The target is a bacterial protein annotated as containing a helix-turn-helix, conjugative transposon-like domain, and the sequence used may be just one domain of it.

Target sequence: MNETTANTPHIQGGKGLLPYPVIVSAVSGDVDAMNTVLKYYEGYINTLSTRTMYDETGCPHPWLDMELRRRLETKLIITVMTFNVA

Starting nanobody: QVQLVESGGGLVQPGGSLRLSCAASGFPIGLLDVNWYRQVPGQGLEWVTSIKLFDLTSYADSVKGRFTVSRDNPKSTVSLQMNSLKPEDTGVYYCMAGPPFGPDPQHWGQGTQVTVSS

Structure prediction before any mutation:
């Protein structure tokens, strides 16, 4: 591999911005690139999709709303697909 | 590398309106959290409003109901509509953008002056 692998973070949920080539590939319809984008934002989406449910004693319990999660993933995909690369 | 440029500042009478724009290049603005800050004379930087991933918005109490933030992903811009302006809104307005789950890296524009004076 070339210089990109030397200085670009290659971790899920890592710091910094997604590499621009990944975004370009995702805009062009590359499924693996789009899955990389989804994975990168996965933690953020899960946090927004987690609801608080309270039991009979008033104790809070987290619950992941899978329908909301799916809707947010769809919105993320649309946001990427509307980006003008040129 | 993300670059941000603010525009739309100016001089306006109390009760007037201005629309600020923050134009982004080098990364999709729709994948960033965008914040507006202002430098008010005699007071440090003050947070004004945010538009986060998925267009989740929030406002400082001092501007709620008067300011509206919006984003246009195809144009790569965030706009701040400022209505019912008051002299205390005077300051240099900056946009700042970065990833939604970390403080690094943050990118700042150069600022645009807003002056509200009778």
């Amino acid at each position: 591999m070339n210089e990109t692998t030397a200085n670009t973070p290659h971790i899920q949920g890592g710091k910094g911005l997604l590499p621009y080539p990944v975004i370009v590939s995702a805009v062009s319809g590359d499924v693996d690139a789009m899955n990389t984008v989804l994975k990168y934002y996965e933690g953020y989406i899960n946090t927004l999709s987690t609801r608080t449910m309270y039991d009979e004693t008033g104790c809070p319990h987290p619950w992941l709303d899978m329908e909301l999660r799916r809707r947010l993933e769809t919105k993320l995909i649309i946001t990427v697909m509307t980006f003008n690369v040129a | 590398q993300v670059q941000l440029v603010e525009s739309g500042g100016g001089l306006v009478q109390p009760g007037g309106s201005l629309r600020l724009s923050c134009a982004a290049s080098g990364f999709p603005i729709g994948l960033l959290d965008v914040n507006w800050y202002r430098q008010v004379p005699g007071q440090g930087l003050e947070w004004v409003t945010s538009i986060k991933l998925f267009d989740l918005t929030s406002y400082a109490d001092s501007v709620k109901g008067r300011f509206t933030v919006s984003r246009d992903n195809p144009k790569s811009t965030v706009s701040l509509q400022m209505n019912s302006l008051k002299p205390e809104d005077t300051g240099v307005y900056y946009c700042m953008a970065g990833p939604p789950f970390g403080p690094d890296p943050q990118h700042w524009g150069q600022g645009t002056q807003v002056t509200v004076s009778s």

The site is largely hydrophobic, running from the target's loop around L17, past I23, to helices bearing Y41, Y44, L48 and L72 through V80, with F83 just beyond. Numbering is sequential along each chain and follows no antibody scheme. All structures and binding effects described here are computed, not measured.

The first design is F27L+L53K. In the nanobody, CDR1's F27 rests on target L17 and I23, and CDR2's L53 on target Y41 and Y44. The pair is predicted to be severely damaging, leaving no reliable binding pose. A charged lysine may suit the tyrosine surface poorly, but either mutation could be responsible.

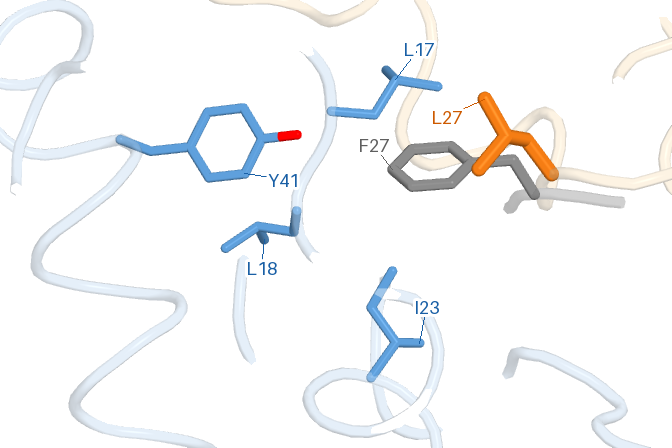
F27L is overlaid near target L17, I23 and Y41, with the old side chain gray, the new one orange and target residues blue. Dashes in these pictures mark polar contacts in a single prediction; the text goes by what most predictions agree on, which may be fewer bonds.

F27P+F54L changes F27 again, along with CDR2's F54, which nestles among target Y44, I45, L48, L72, K75 and L76. This is computed to be strongly unfavorable, with no dependable placement on the target. Leucine may underfill that pocket, or proline may distort CDR1.

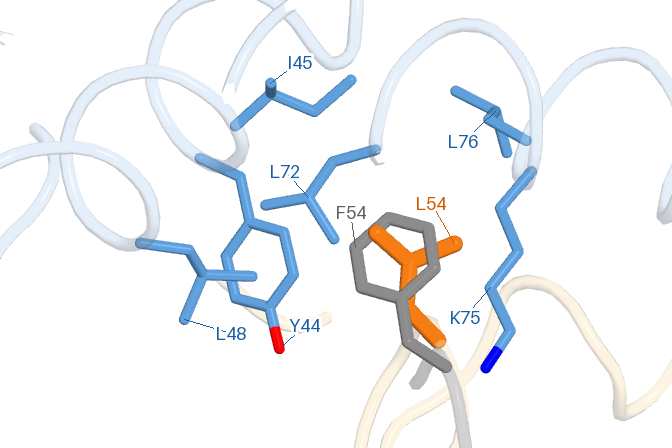
F54L is shown among target Y44, I45, L48, L72, K75 and L76.

L31F alters a CDR1 leucine that lies against target Y41 and V80 and hydrogen bonds to Y41 through its backbone. The mutation is predicted to be highly damaging, and no convincing complex forms. The ring is probably too bulky for this space.

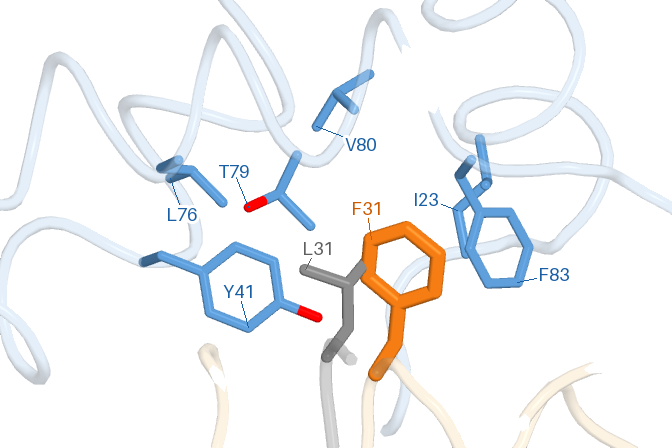
L31F is shown with target I23, Y41, V80 and F83.

F101D replaces a CDR3 ring that contacts target Y40, Y41 and Y44. It is predicted to be tolerated, with little change, and the starting sequence remains the working design. Aspartate only grazes target Y44, so the ring's packing seems dispensable here.

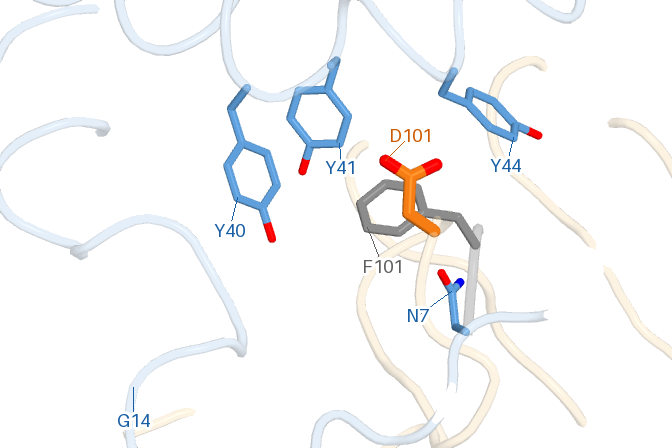
F101D is shown near target Y40, Y41 and Y44.

In K52D+P105E, the CDR2 lysine merely brushes target Y44, and the CDR3 proline has no lasting contact. The combination is computed to be favorable and becomes the working design. D52 packs against and hydrogen bonds to target Y44, while E105 lies on target G16 and L17, bonding to the latter's backbone. Binder L32 also reaches target L17, though framework P74 loses its backbone bond to target N84. Both carboxylates plausibly help as hydrogen-bond acceptors.

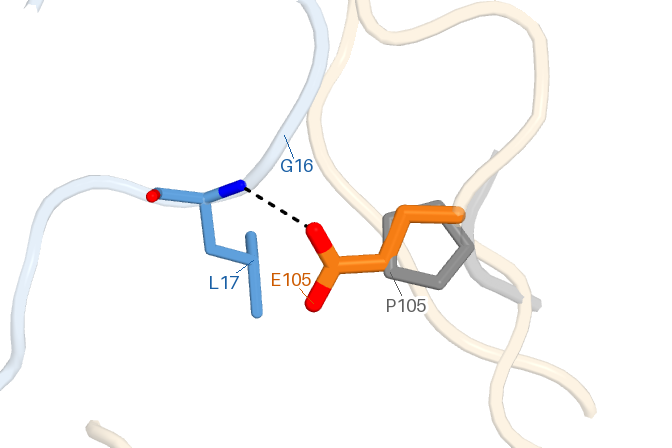
P105E is shown beside target G16 and L17.

F27E+L53I revisits the ring on target L17 and I23 and the leucine on target Y41 and Y44. It is predicted to be advantageous, and both mutations are carried forward. E27 keeps only the L17 contact, while I53 keeps both tyrosines. Binder V2 now meets target L17, and binder L31 and N73 meet target F83. The L31 contact with target V80 goes, as do the L32 contact and E105 bond with target L17. A slight reseating may explain the gain, which belongs to the pair.

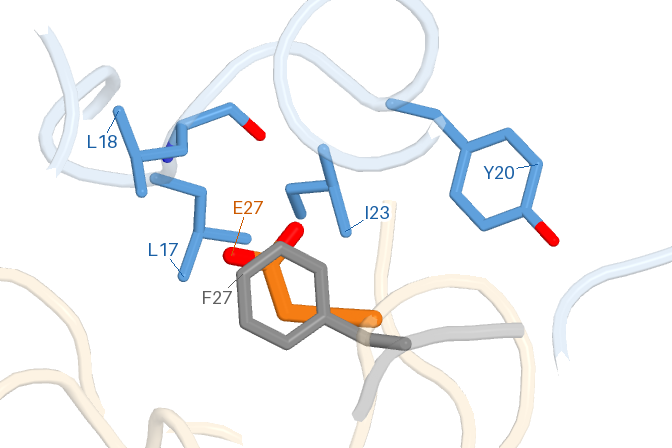
F27E is shown with target L17, L18, Y20 and I23.

G30E+I53Y enlarges a CDR1 glycine that skims target T79 and F83, and the isoleucine on the two target tyrosines. The result is computed to be very unfavorable, without a trustworthy pose. Crowding at either position could account for it.

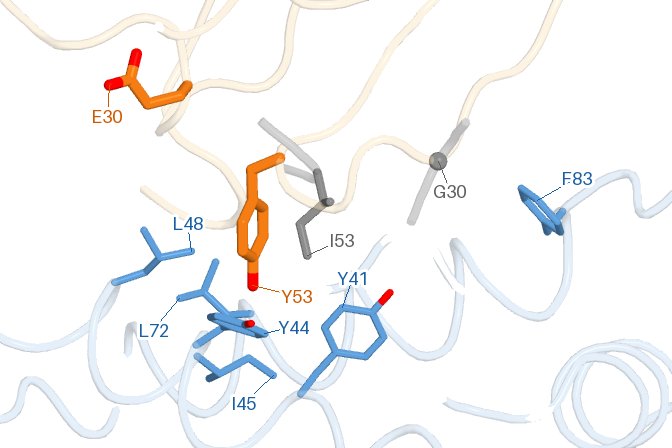
I53Y and G30E are shown with target Y41, Y44, L48 and F83.

D52Y+P100I replaces the aspartate bonded to target Y44 and a CDR3 proline lying on target Y41 and Y44. Together they are predicted to be severely damaging, and the docking becomes uncertain. The design gives up both a compact acceptor and a backbone restraint, and either might matter.

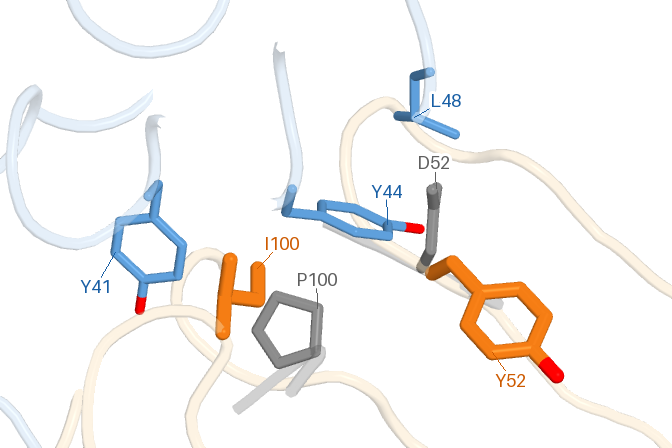
D52Y and P100I are overlaid near target Y41, Y44 and L48.

G26F+H107V involves two marginal contacts, CDR1's G26 with target Y20 and CDR3's H107 with target L17. The pair is computed to be strongly unfavorable. F26 still only grazes Y20, and V107 has no stable partner. These contacts hardly explain the loss, though CDR1 may need glycine's backbone freedom.

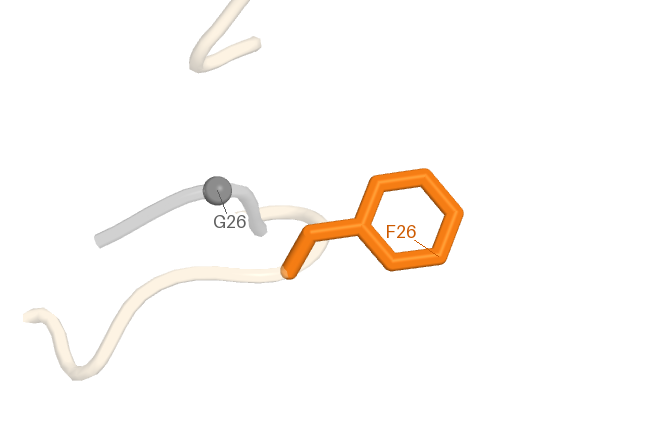
G26F is shown, with no target residue close enough to draw.

L31F+P99L changes the leucine now set among target I23, Y41 and F83, plus a CDR3 proline on target L17. This is predicted to be highly damaging, with no credible pose. L31F had that effect alone earlier, so little can be concluded about P99L.

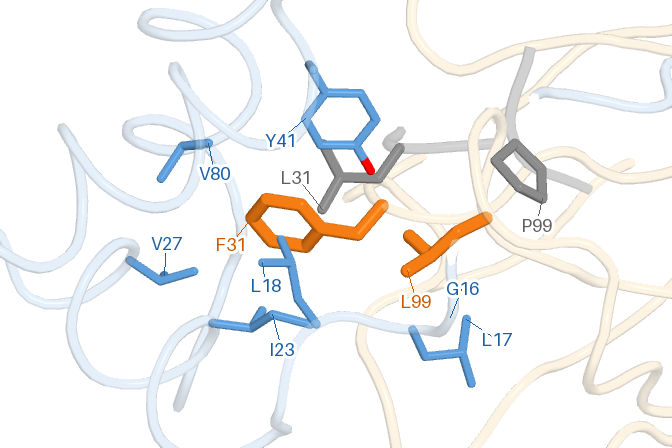
L31F and P99L are shown with target L17, I23, Y41 and V80.

E27F+G30R restores the ring where glutamate touches target L17 and puts arginine at the glycine near target T79 and F83. It is computed to be sharply unfavorable, and the binder finds no reliable position. Both designs that enlarge G30 fare badly despite opposite charges, hinting at a problem of space or backbone shape, though neither isolates it.

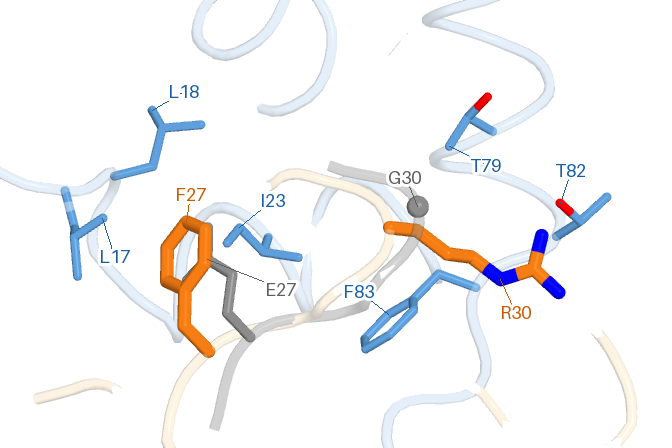
E27F and G30R are shown with target L17, I23, T79 and F83.

With P28I+D52L, the residues replaced are a CDR1 proline against target I23 and F83 and the aspartate on target Y44. The combination is predicted to be severely damaging and yields no well-defined complex. Leucine cannot make the side-chain hydrogen bond, and losing proline may also loosen CDR1.

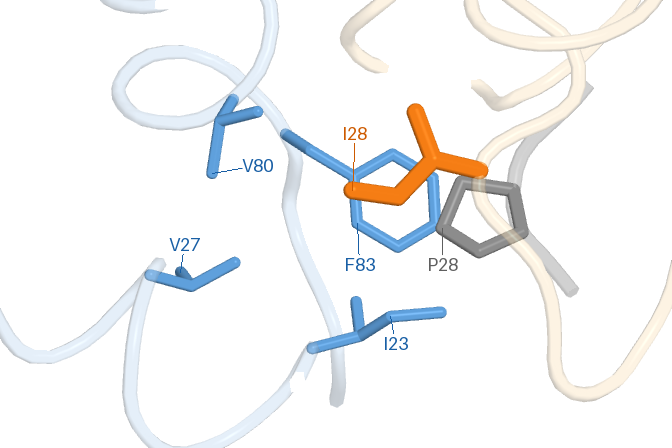
P28I is shown with target I23, V27, V80 and F83.

E27F+D52K returns the residues touching target L17 and Y44 to their starting identities. This is computed to be unfavorable. F27 regains target I23, but K52 scarcely reaches Y44. Binder L31 shifts from target I23 and F83 to T79 and V80, and binder V2 leaves target L17, while E105 recovers its backbone bond there. The missing hydrogen bond to Y44 is a plausible cause.

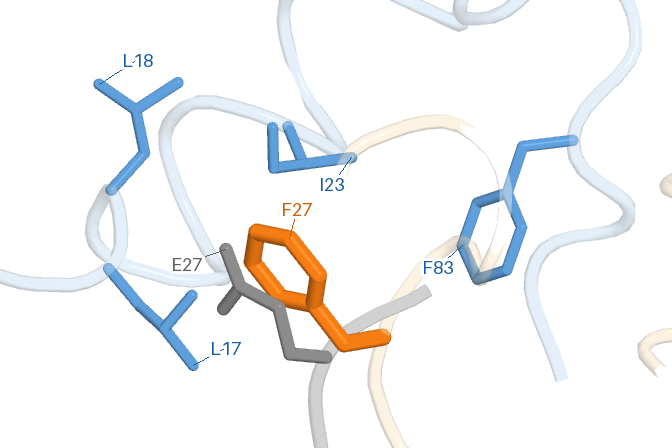
E27F is shown with target L17, L18, I23 and F83.

G26V alone changes the glycine at the edge of target Y20, and is predicted to be damaging. Valine adds no real contact. Binder P28 gains target Y20, but binder V2 and E27 both lose target L17, suggesting that a side chain here shifts CDR1.

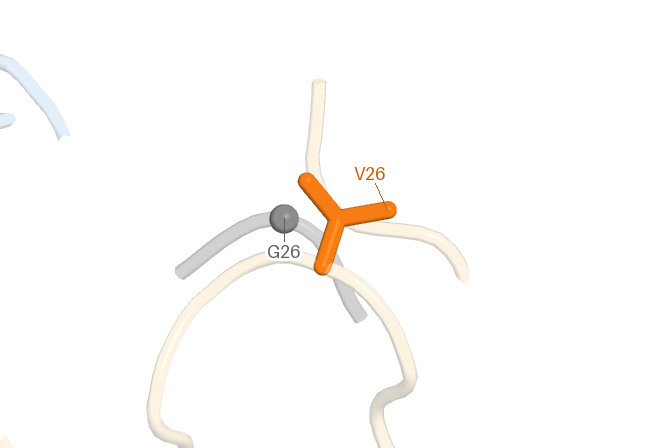
G26V is shown, with no target residue within drawing range.

E27F+G98S swaps the glutamate on target L17 and a CDR3 glycine with no persistent contact. The pair is predicted to be tolerated, roughly matching the working design, which stays as it is. S98 makes no steady contact either, while F27 covers target L17, L18 and I23. Binder L31 trades target F83 for V80, and binder V2 and N73 lose their contacts, perhaps offsetting the ring's packing. This points to D52K as the likelier culprit in E27F+D52K.

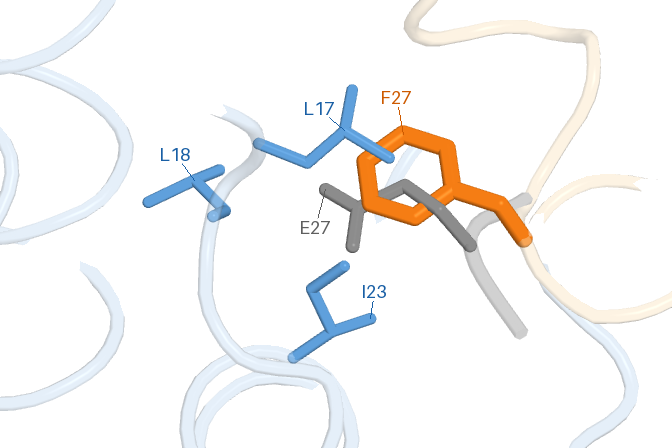
E27F is shown against target L17, L18 and I23.

G102V adds a side chain to a CDR3 glycine that has no regular target partner. It is computed to be favorable and joins the working design. V102 packs against target K15, while binder E27 gains target I23 and binder F101 gains target G43. Valine probably uses the hydrocarbon part of the lysine and may also steady the loop.

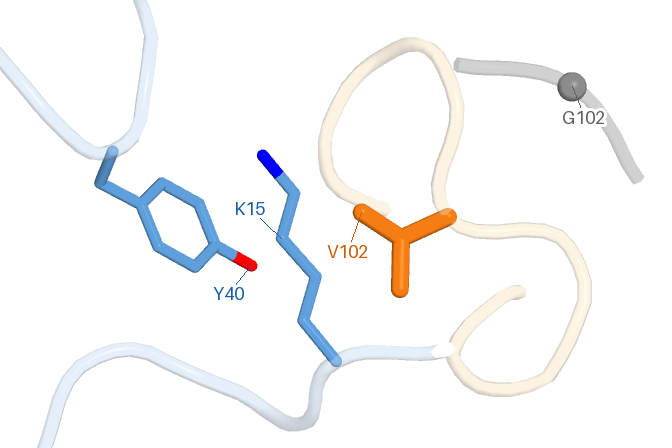
G102V is overlaid near target K15 and Y40.

D52R replaces the aspartate that packs on and bonds to target Y44. The change is predicted to be strongly damaging. Arginine still hydrogen bonds to Y44 but no longer packs on it. Binder P99 and E105 make new contacts around target G14 and G16, while binder E27, P99 and F101 lose target I23, Y40 and T47, respectively. A hydrogen bond alone seems insufficient, and aspartate's small size or negative charge probably matters too.

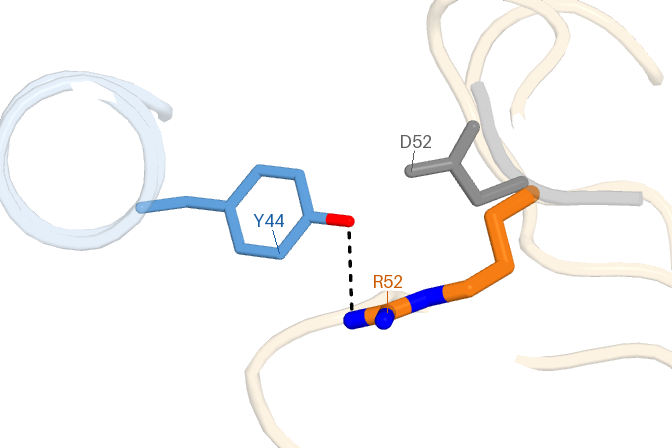
D52R is overlaid beside target Y44.

The best design overall carries F27E+K52D+L53I+G102V+P105E. It is predicted to bind far better than the start, with a confidently modelled interface.

Final nanobody: QVQLVESGGGLVQPGGSLRLSCAASGEPIGLLDVNWYRQVPGQGLEWVTSIDIFDLTSYADSVKGRFTVSRDNPKSTVSLQMNSLKPEDTGVYYCMAGPPFVPDEQHWGQGTQVTVSS

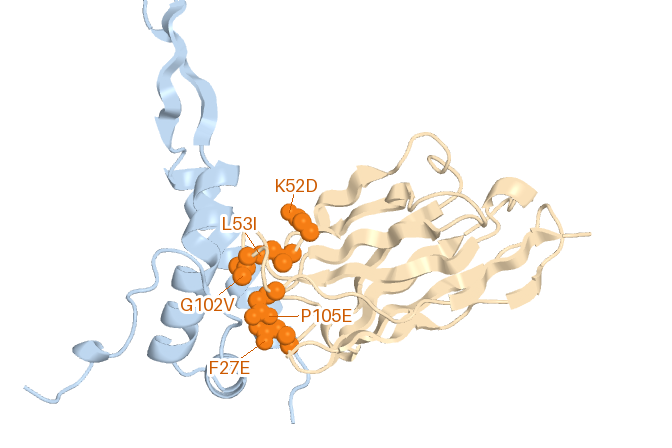
The final complex is shown with the target pale blue, the binder pale orange and the mutated side chains as orange spheres.

The predictions favor a binder that surrounds target Y41 and Y44 with compact side chains: L31, whose backbone also bonds to Y41, I53, P100 and a short, acidic D52. Binder F54 fills the hydrophobic pocket beside target L48 and L76, and P28 covers target I23 and F83, although neither was changed alone. On the target's K15 to L17 loop, the favored design places a small hydrophobic V102, together with P99 and E105. Binder positions 27 and 101 appear more forgiving, accepting aromatic or acidic residues.

The predictions argue most directly against a ring at binder position 31, arginine at 52 and replacing G26. Evidence from paired mutations also cautions against other large residues at 52, lysine or tyrosine at 53, and long side chains at 30.